Mutating a minibinder against SarR

The site on the staphylococcal accessory regulator SarR poses a mixed chemical problem. Its helices and loops present aliphatic and aromatic side chains among charged ones, so a binder must cover greasy surface while leaving the charges solvated or paired.

Target sequence: MEKFAVKDMKELMVISYTSKYLQSTIKREYNLTYEELFILTFIHGSRRPSYNVKDIIRASEFKPYYITKALQKLKELGFLSKKRNEQDERTVIVEVSKPQYRKMDALFEKIEKLF

Starting binder, 83 residues: QSGPAAFLNAYFTMFASGKNAAAKRRRFREMLPPGLLRRLAEYALAFVERNAAGEPDPEDRRYFERKRRFLRELLEEVDRELQ

Here is the predicted structure of the unmutated complex.
Amino acid sequence: MEKFAVKDMKELMVISYTSKYLQSTIKREYNLTYEELFILTFIHGSRRPSYNVKDIIRASEFKPYYITKALQKLKELGFLSKKRNEQDERTVIVEVSKPQYRKMDALFEKIEKLF
Amino acid sequence: QSGPAAFLNAYFTMFASGKNAAAKRRRFREMLPPGLLRRLAEYALAFVERNAAGEPDPEDRRYFERKRRFLRELLEEVDRELQ
């Protein structure tokens, strides 16, 4: 996915302020970090049953450590599962079942009411 | 620039549909300058269209169609404001 092209510094400041406002509100109410929210919205918007962790990292442009840490938390919260590729153990696969997608839908309906 | 813009695009895409669509479109128009909002909505629409391509699940196809409709309506409203 191509990056969103920021036109100038004024636009960058508006994007940054708005993103911080939204993230801080959701963090306060639901204890979800910036990286956790990014992963949830990326997966929810993509609707795939599985994802290569490398593709999630590339889409986020966060350092890999922060994405893998956020994925572990989301697994613990029950939004997704992780497994190693049986043919390539260096590759980690995120799996999202239909019940897990419904759990995400319910969360987003609640978050939606904050705005 | 990637993190904040990627987050804002994902957030915007997440809420682009569902009940109270008109109120949500108004909220976005109040939150962001119209030129920026237009470009974000176009970017989000492109993302939705890429993910919708070839989707076999009818529930997910309806999900994407709701997103597409919301974003097109938002773009129409923004274009009127920019005239």
């Amino acid at each position: 996915m191509e990056k969103f092209a920021v036109k100038d510094m004024k636009e960058l400041m508006v994007i940054s302020y708005t993103s911080k406002y939204l993230q801080s509100t959701i963090k306060r109410e639901y204890n979800l970090t910036y990286e956790e929210l990014f992963i949830l919205t990326f997966i929810h918007g993509s609707r795939r049953p599985s994802y290569n962790v490398k593709d999630i990292i590339r889409a986020s442009e966060f350092k890999p450590y922060y994405i893998t840490k956020a994925l572990q938390k989301l697994k613990e919260l029950g939004f997704l599962s992780k497994k190693r590729n049986e043919q390539d153990e260096r590759t980690v696969i995120v799996e999202v079942s239909k019940p897990q997608y419904r759990k995400m839908d319910a969360l987003f309906e609640k978050i939606e009411k904050l705005f | 620039q990637s993190g904040p813009a990627a987050f804002l695009n994902a957030y915007f895409t997440m809420f682009a549909s569902g009940k109270n669509a008109a109120a949500k479109r108004r909220r976005f128009r109040e939150m962001l300058p119209p030129g920026l909002l237009r470009r974000l909505a176009e970017y989000a629409l492109a993302f939705v269209e890429r993910n919708a391509a070839g989707e076999p699940d009818p529930e997910d196809r309806r999900y994407f169609e709701r997103k597409r409709r919301f974003l097109r309506e938002l773009l129409e409203e923004v274009d009127r404001e920019l005239q």

The structures and the changes in binding are all computed rather than measured. Each round is compared with the parent sequence, the best design up to that point.

In round 1, K19M+K24R sharply decreases predicted affinity. In the parent, binder K24 forms a salt bridge with target E112, while binder K19 has no steady contact. The variant cannot be placed reliably. Arginine keeps the positive charge, so the contacts do not explain the loss.

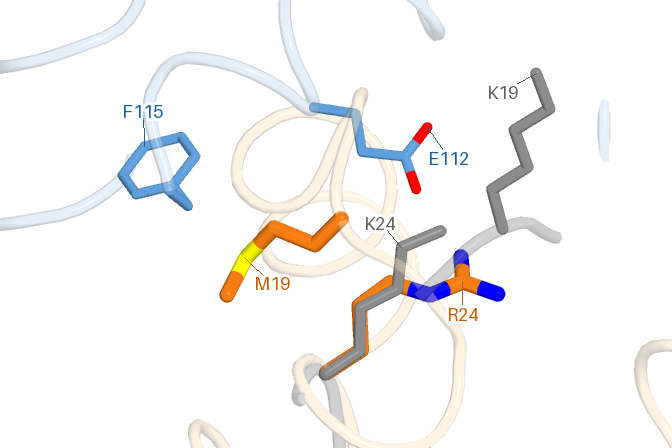
K19M+K24R laid onto the parent pose near target E112 and F115, with old side chains gray, new ones orange and target residues blue. Each close-up shows one of several predicted models, with close polar atoms joined by dashes; the description keeps to bonds found in a majority of the models.

In round 2, the L8T+L36I variant's modelled engagement fades severely. Binder L8 normally rests against target I15 and T18, and binder L36 against target F4, E11, V14 and I15. No dependable pose emerges. Both replacements branch near the backbone, which may suit these helical positions poorly.

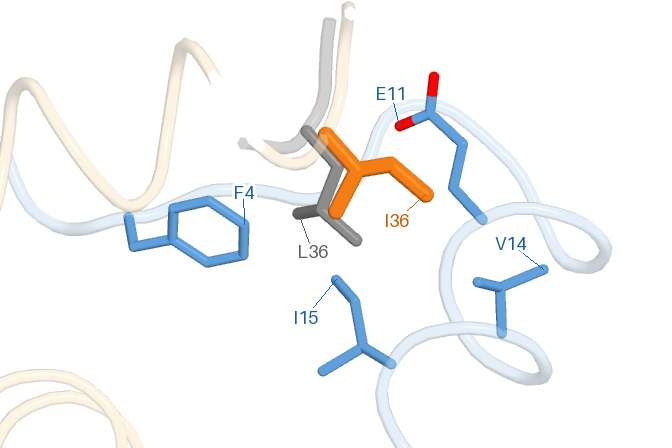
L36I beside target F4, E11, V14 and I15.

With L32Y+R39H in round 3, the binder is expected to underperform the parent sequence. Binder L32 lies against target T18, which tyrosine only grazes. Binder H39 keeps the arginine's hydrogen bond to the target A5 backbone but loses its salt bridge to target E11, plausibly because histidine is shorter and mostly neutral. Either loss could contribute.

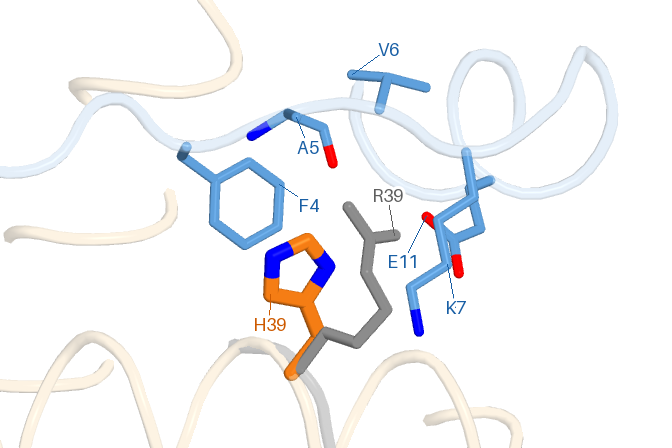
R39H beside target F4, A5, K7 and E11.

The computed verdict on round 4, M14A+F64R, is greatly reduced binding. Alanine removes most of the side chain that meets target T41 and F108, and arginine puts a like charge where binder F64 meets target R47. Both are plausible costs, but there is no trustworthy pose to inspect.

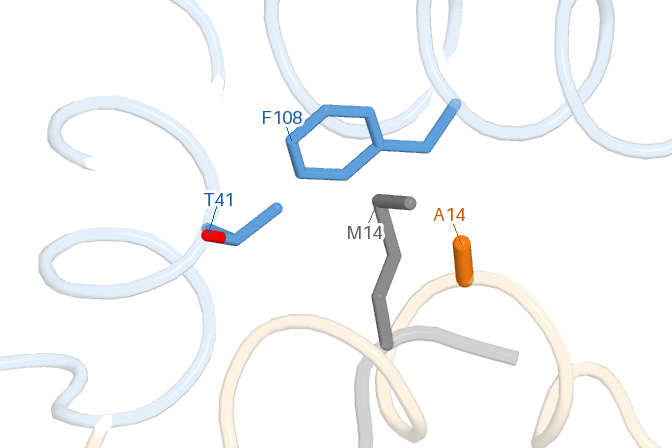
M14A laid onto the parent pose near target T41 and F108.

In round 5, Y11F+R27F increases predicted affinity. Binder F11 keeps the tyrosine's contacts with target L22 and F115 and adds I26. Binder F27 settles against target F115, which the arginine only brushed. Shedding a hydroxyl and a charge probably suits this nonpolar patch, though neither mutation is tested alone. Both enter the parent sequence.

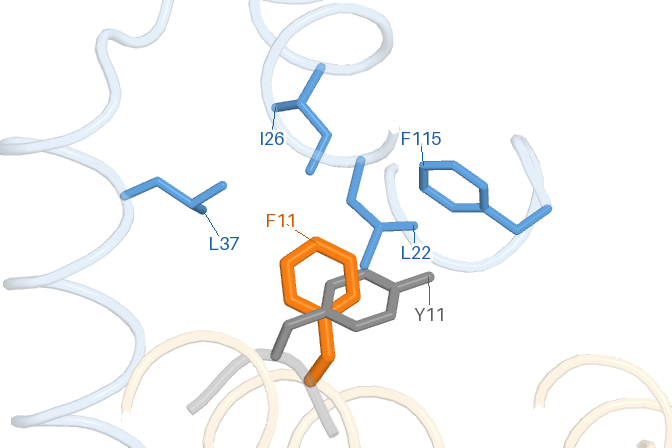
Y11F beside target L22, I26, L37 and F115.

In round 6, the P4I+L40K variant's predicted engagement falls steeply. The parent's P4 backbone hydrogen-bonds to target S19, and its L40 touches target F4. The variant finds no convincing placement. Losing proline may alter the start of helix 1, while lysine brings charge to a hydrophobic contact.

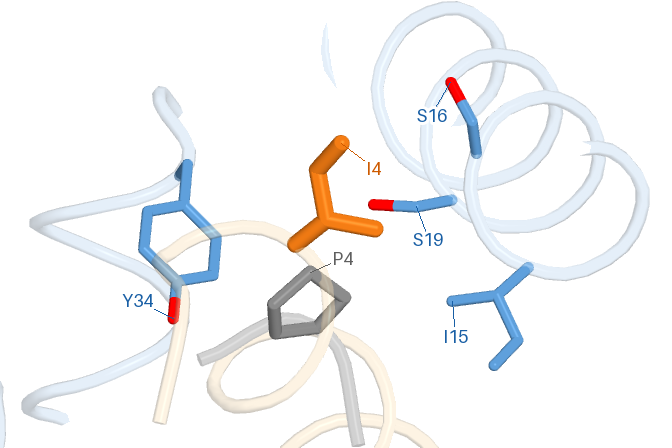
P4I beside target I15, S16, S19 and Y34.

With T13S+Y63W in round 7, the binder is predicted to track the parent sequence closely. Binder S13 gains a contact with target F108. Binder W63 retains packing with target H44 and R47 and adds G45, but forfeits the tyrosine's hydrogen bonds to H44. Gains and losses may cancel, and neither mutation is kept.

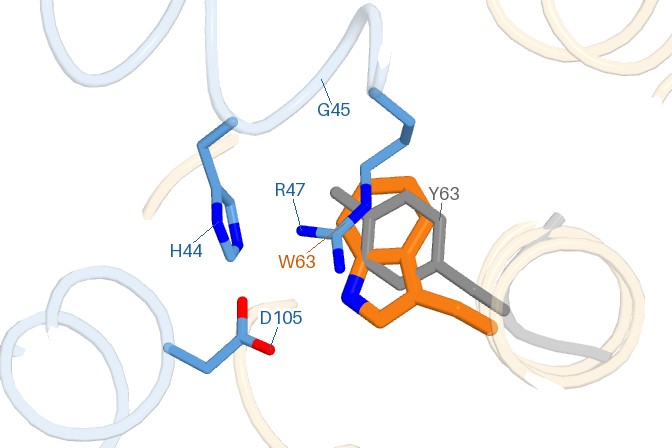
Y63W beside target H44, G45 and R47.

For round 8, L32I+K67A, the modelled verdict is reduced binding. Binder residue 32 shifts from target T18 to V14, while binder residue 67 has no steady contact in either form. Binder helix 1 also loses contacts with target S19 and Q23, suggesting that the disturbance spreads.

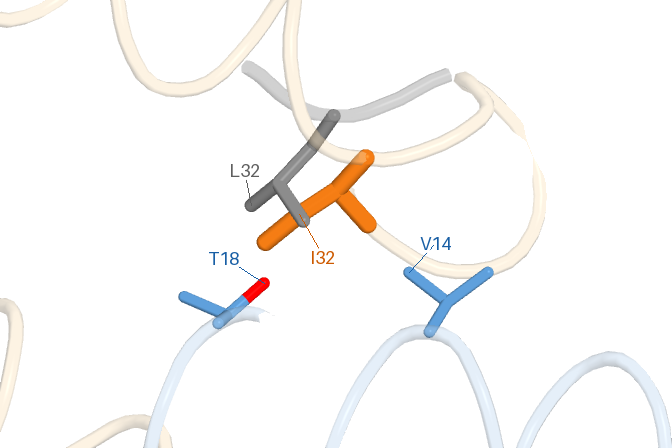
L32I beside target V14 and T18.

In round 9, L8P+L40K greatly decreases computed affinity. The parent's leucines contact target I15 and F4, respectively, and the variant's pose is unresolved. Proline may disrupt helix 1, but L40K also belongs to the large loss in round 6, so the cause is ambiguous.

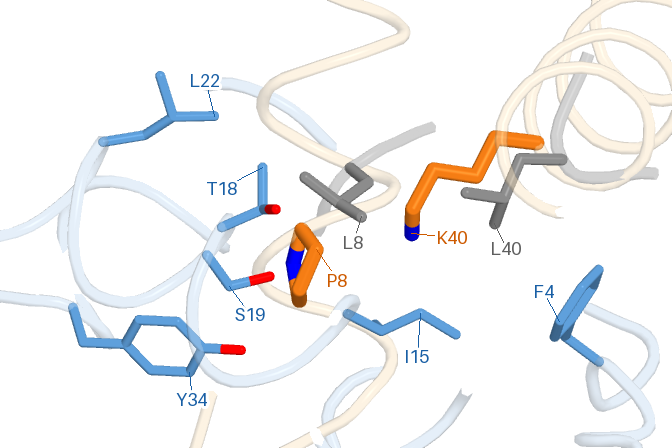
L8P+L40K laid onto the parent pose near target F4, I15, T18 and S19.

In round 10, the L8K+L32K variant's engagement is expected to fade sharply. Lysines replace the leucines that meet target I15 and T18, and no reliable complex results. The cost of pulling charged groups out of water is a likely reason.

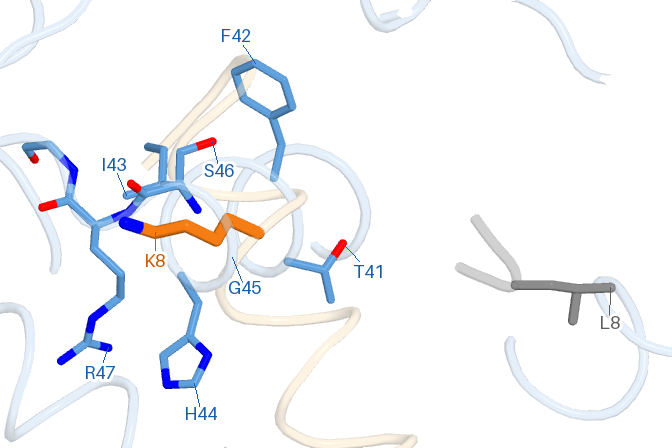
L8K laid onto the parent pose, with target residues T41 through R48 drawn.

With L36E+R39L in round 11, the binder is predicted to underperform the parent sequence. Binder E36 loses the leucine's contacts with target F4 and I15 and sits near the like charge of target E11. Binder L39 only skims E11, without the arginine's salt bridge or its hydrogen bond to target A5. Together they appear to trade attraction for repulsion.

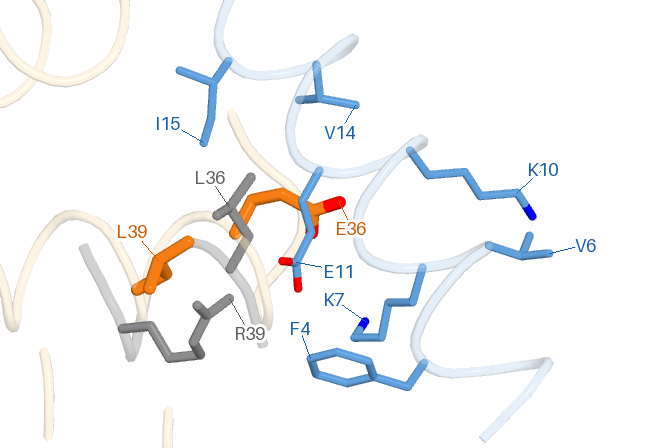
L36E+R39L beside target F4, E11, V14 and I15.

The predicted verdict on round 12, F11V+K67G, is much weaker binding. The variant's placement is uncertain, but valine is probably too short to span target L22, I26 and F115 as binder F11 does. Although binder K67 has no steady contact, glycine there could also loosen helix 4.

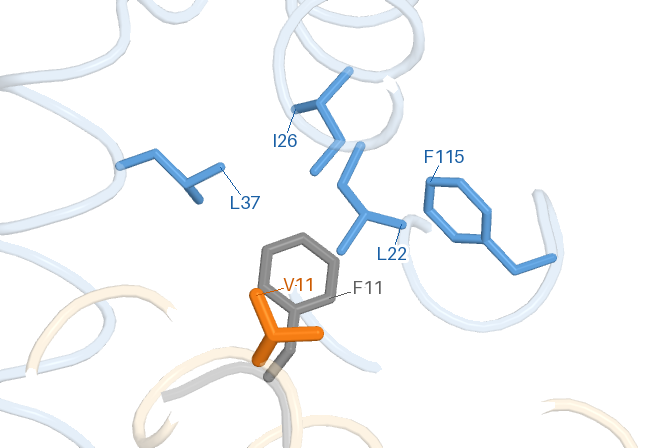
F11V laid onto the parent pose near target L22, I26, L37 and F115.

In round 13, N9V+F15Y increases modelled affinity. Binder V9 reaches target F4, whereas the asparagine had no steady partner. Binder Y15 lies against target E112, as the phenylalanine did. The added nonpolar contact may help, as may a more polar ring beside the glutamate. Both mutations are carried forward.

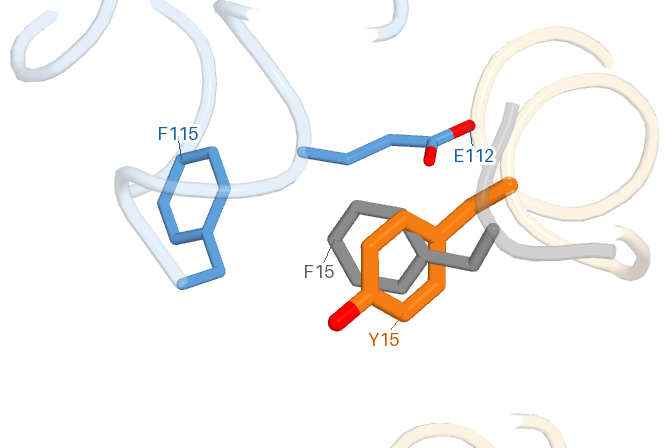
F15Y beside target E112 and F115.

In round 14, the F12L+Y43H variant's predicted engagement intensifies. Binder H43 keeps packing with target E2 and F4, gives up packing with M1 and K3, and hydrogen-bonds to the backbone of K3 instead of E2. Binder residue 12 has no steady contact before or after. Nearby, binder A5 gains target F4 and I15 and binder L8 regains target T18, while binder V9 leaves target F4 and binder P4 loses its bond to target S19. Helix 1 may be settling into a better fit. Both mutations join the parent sequence.

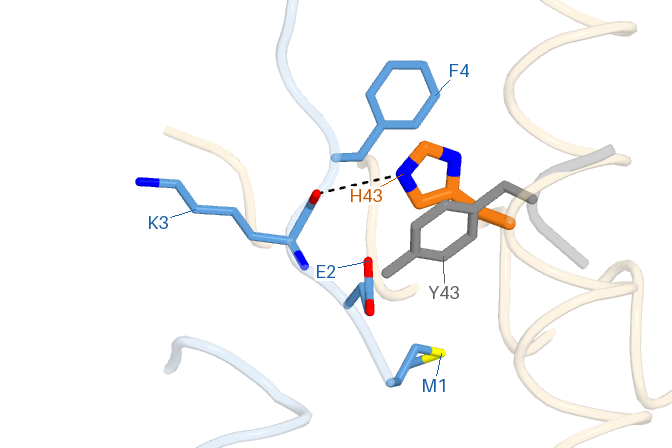
Y43H beside target M1, E2, K3 and F4.

With N51Y+F64T in round 15, the binder is expected to fall behind the parent sequence. Binder Y51 adds contact with target F42 but loses the asparagine's hydrogen bond to target R48. Binder T64 no longer holds target R47 as the phenylalanine did. The grip on this target loop probably loosens.

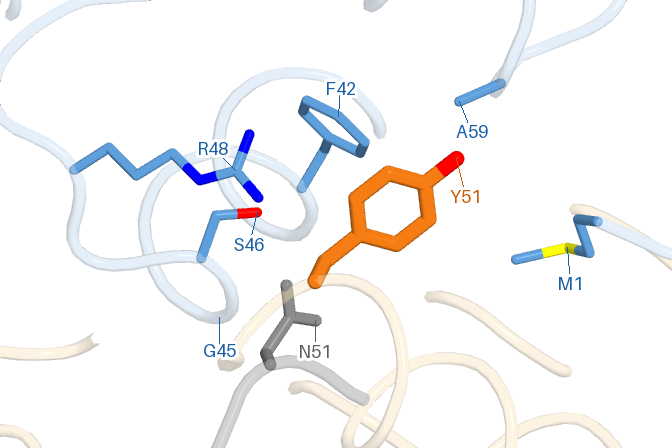
N51Y beside target F42, S46 and R48.

For round 16, F11H+L36K, the computed verdict is severely reduced binding. Histidine adds polarity where binder F11 meets target L22, I26 and F115, and lysine adds charge where binder L36 covers target F4, V14 and I15. No credible pose appears, so any pairing of the lysine with target E11 seems insufficient to compensate.

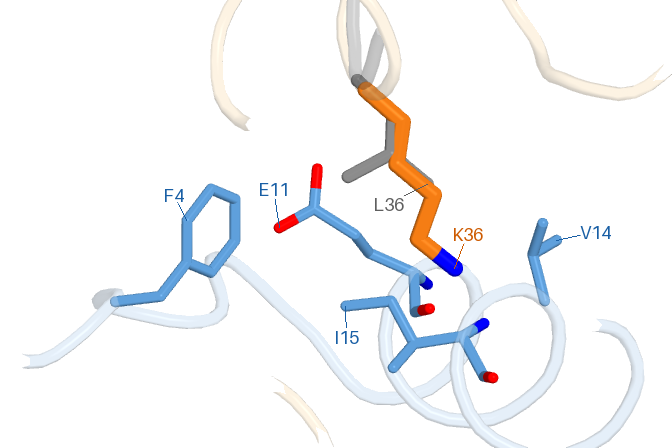
L36K laid onto the parent pose near target F4, E11, V14 and I15.

The best design is that of round 14, N9V+Y11F+F12L+F15Y+R27F+Y43H. It is predicted to bind far better than the start, and its interface is modelled with confidence.

Final sequence: QSGPAAFLVAFLTMYASGKNAAAKRRFFREMLPPGLLRRLAEHALAFVERNAAGEPDPEDRRYFERKRRFLRELLEEVDRELQ

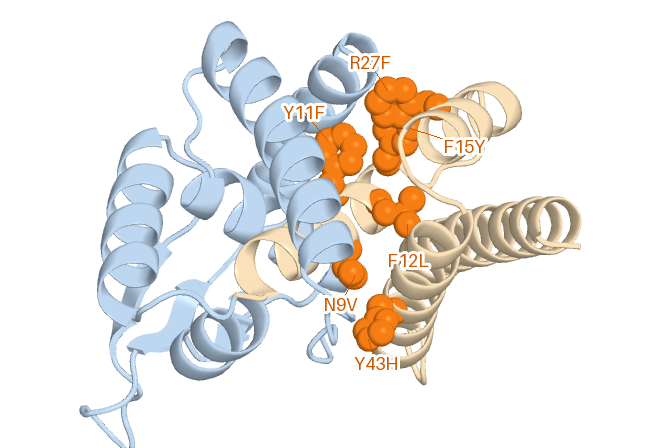
The whole final complex, with the target pale blue, the binder pale orange and side chains that differ from the start as orange spheres.

Against SarR, the predictions favor a broad nonpolar center. Binder F7, F11 and F27 gather around target L22, with the latter two also reaching target F115, while binder M14 and Y15 extend toward target F108 and E112. Leucines at binder positions 8, 32, 36 and 40 cover the stretch formed by target F4, V14, I15 and T18.

At the edges, the favored design supplies polar partners: binder R39 for target E11, binder K24 for target E112, binder H43 for the target K3 backbone and binder N51 for target R48, with binder F64 lying against target R47. Because the mutations come in pairs, individual preferences remain inferences. The predictions argue against charged, beta-branched or proline replacements for the interface leucines, against a small side chain or histidine at binder position 11, and against giving up the salt bridge to target E11.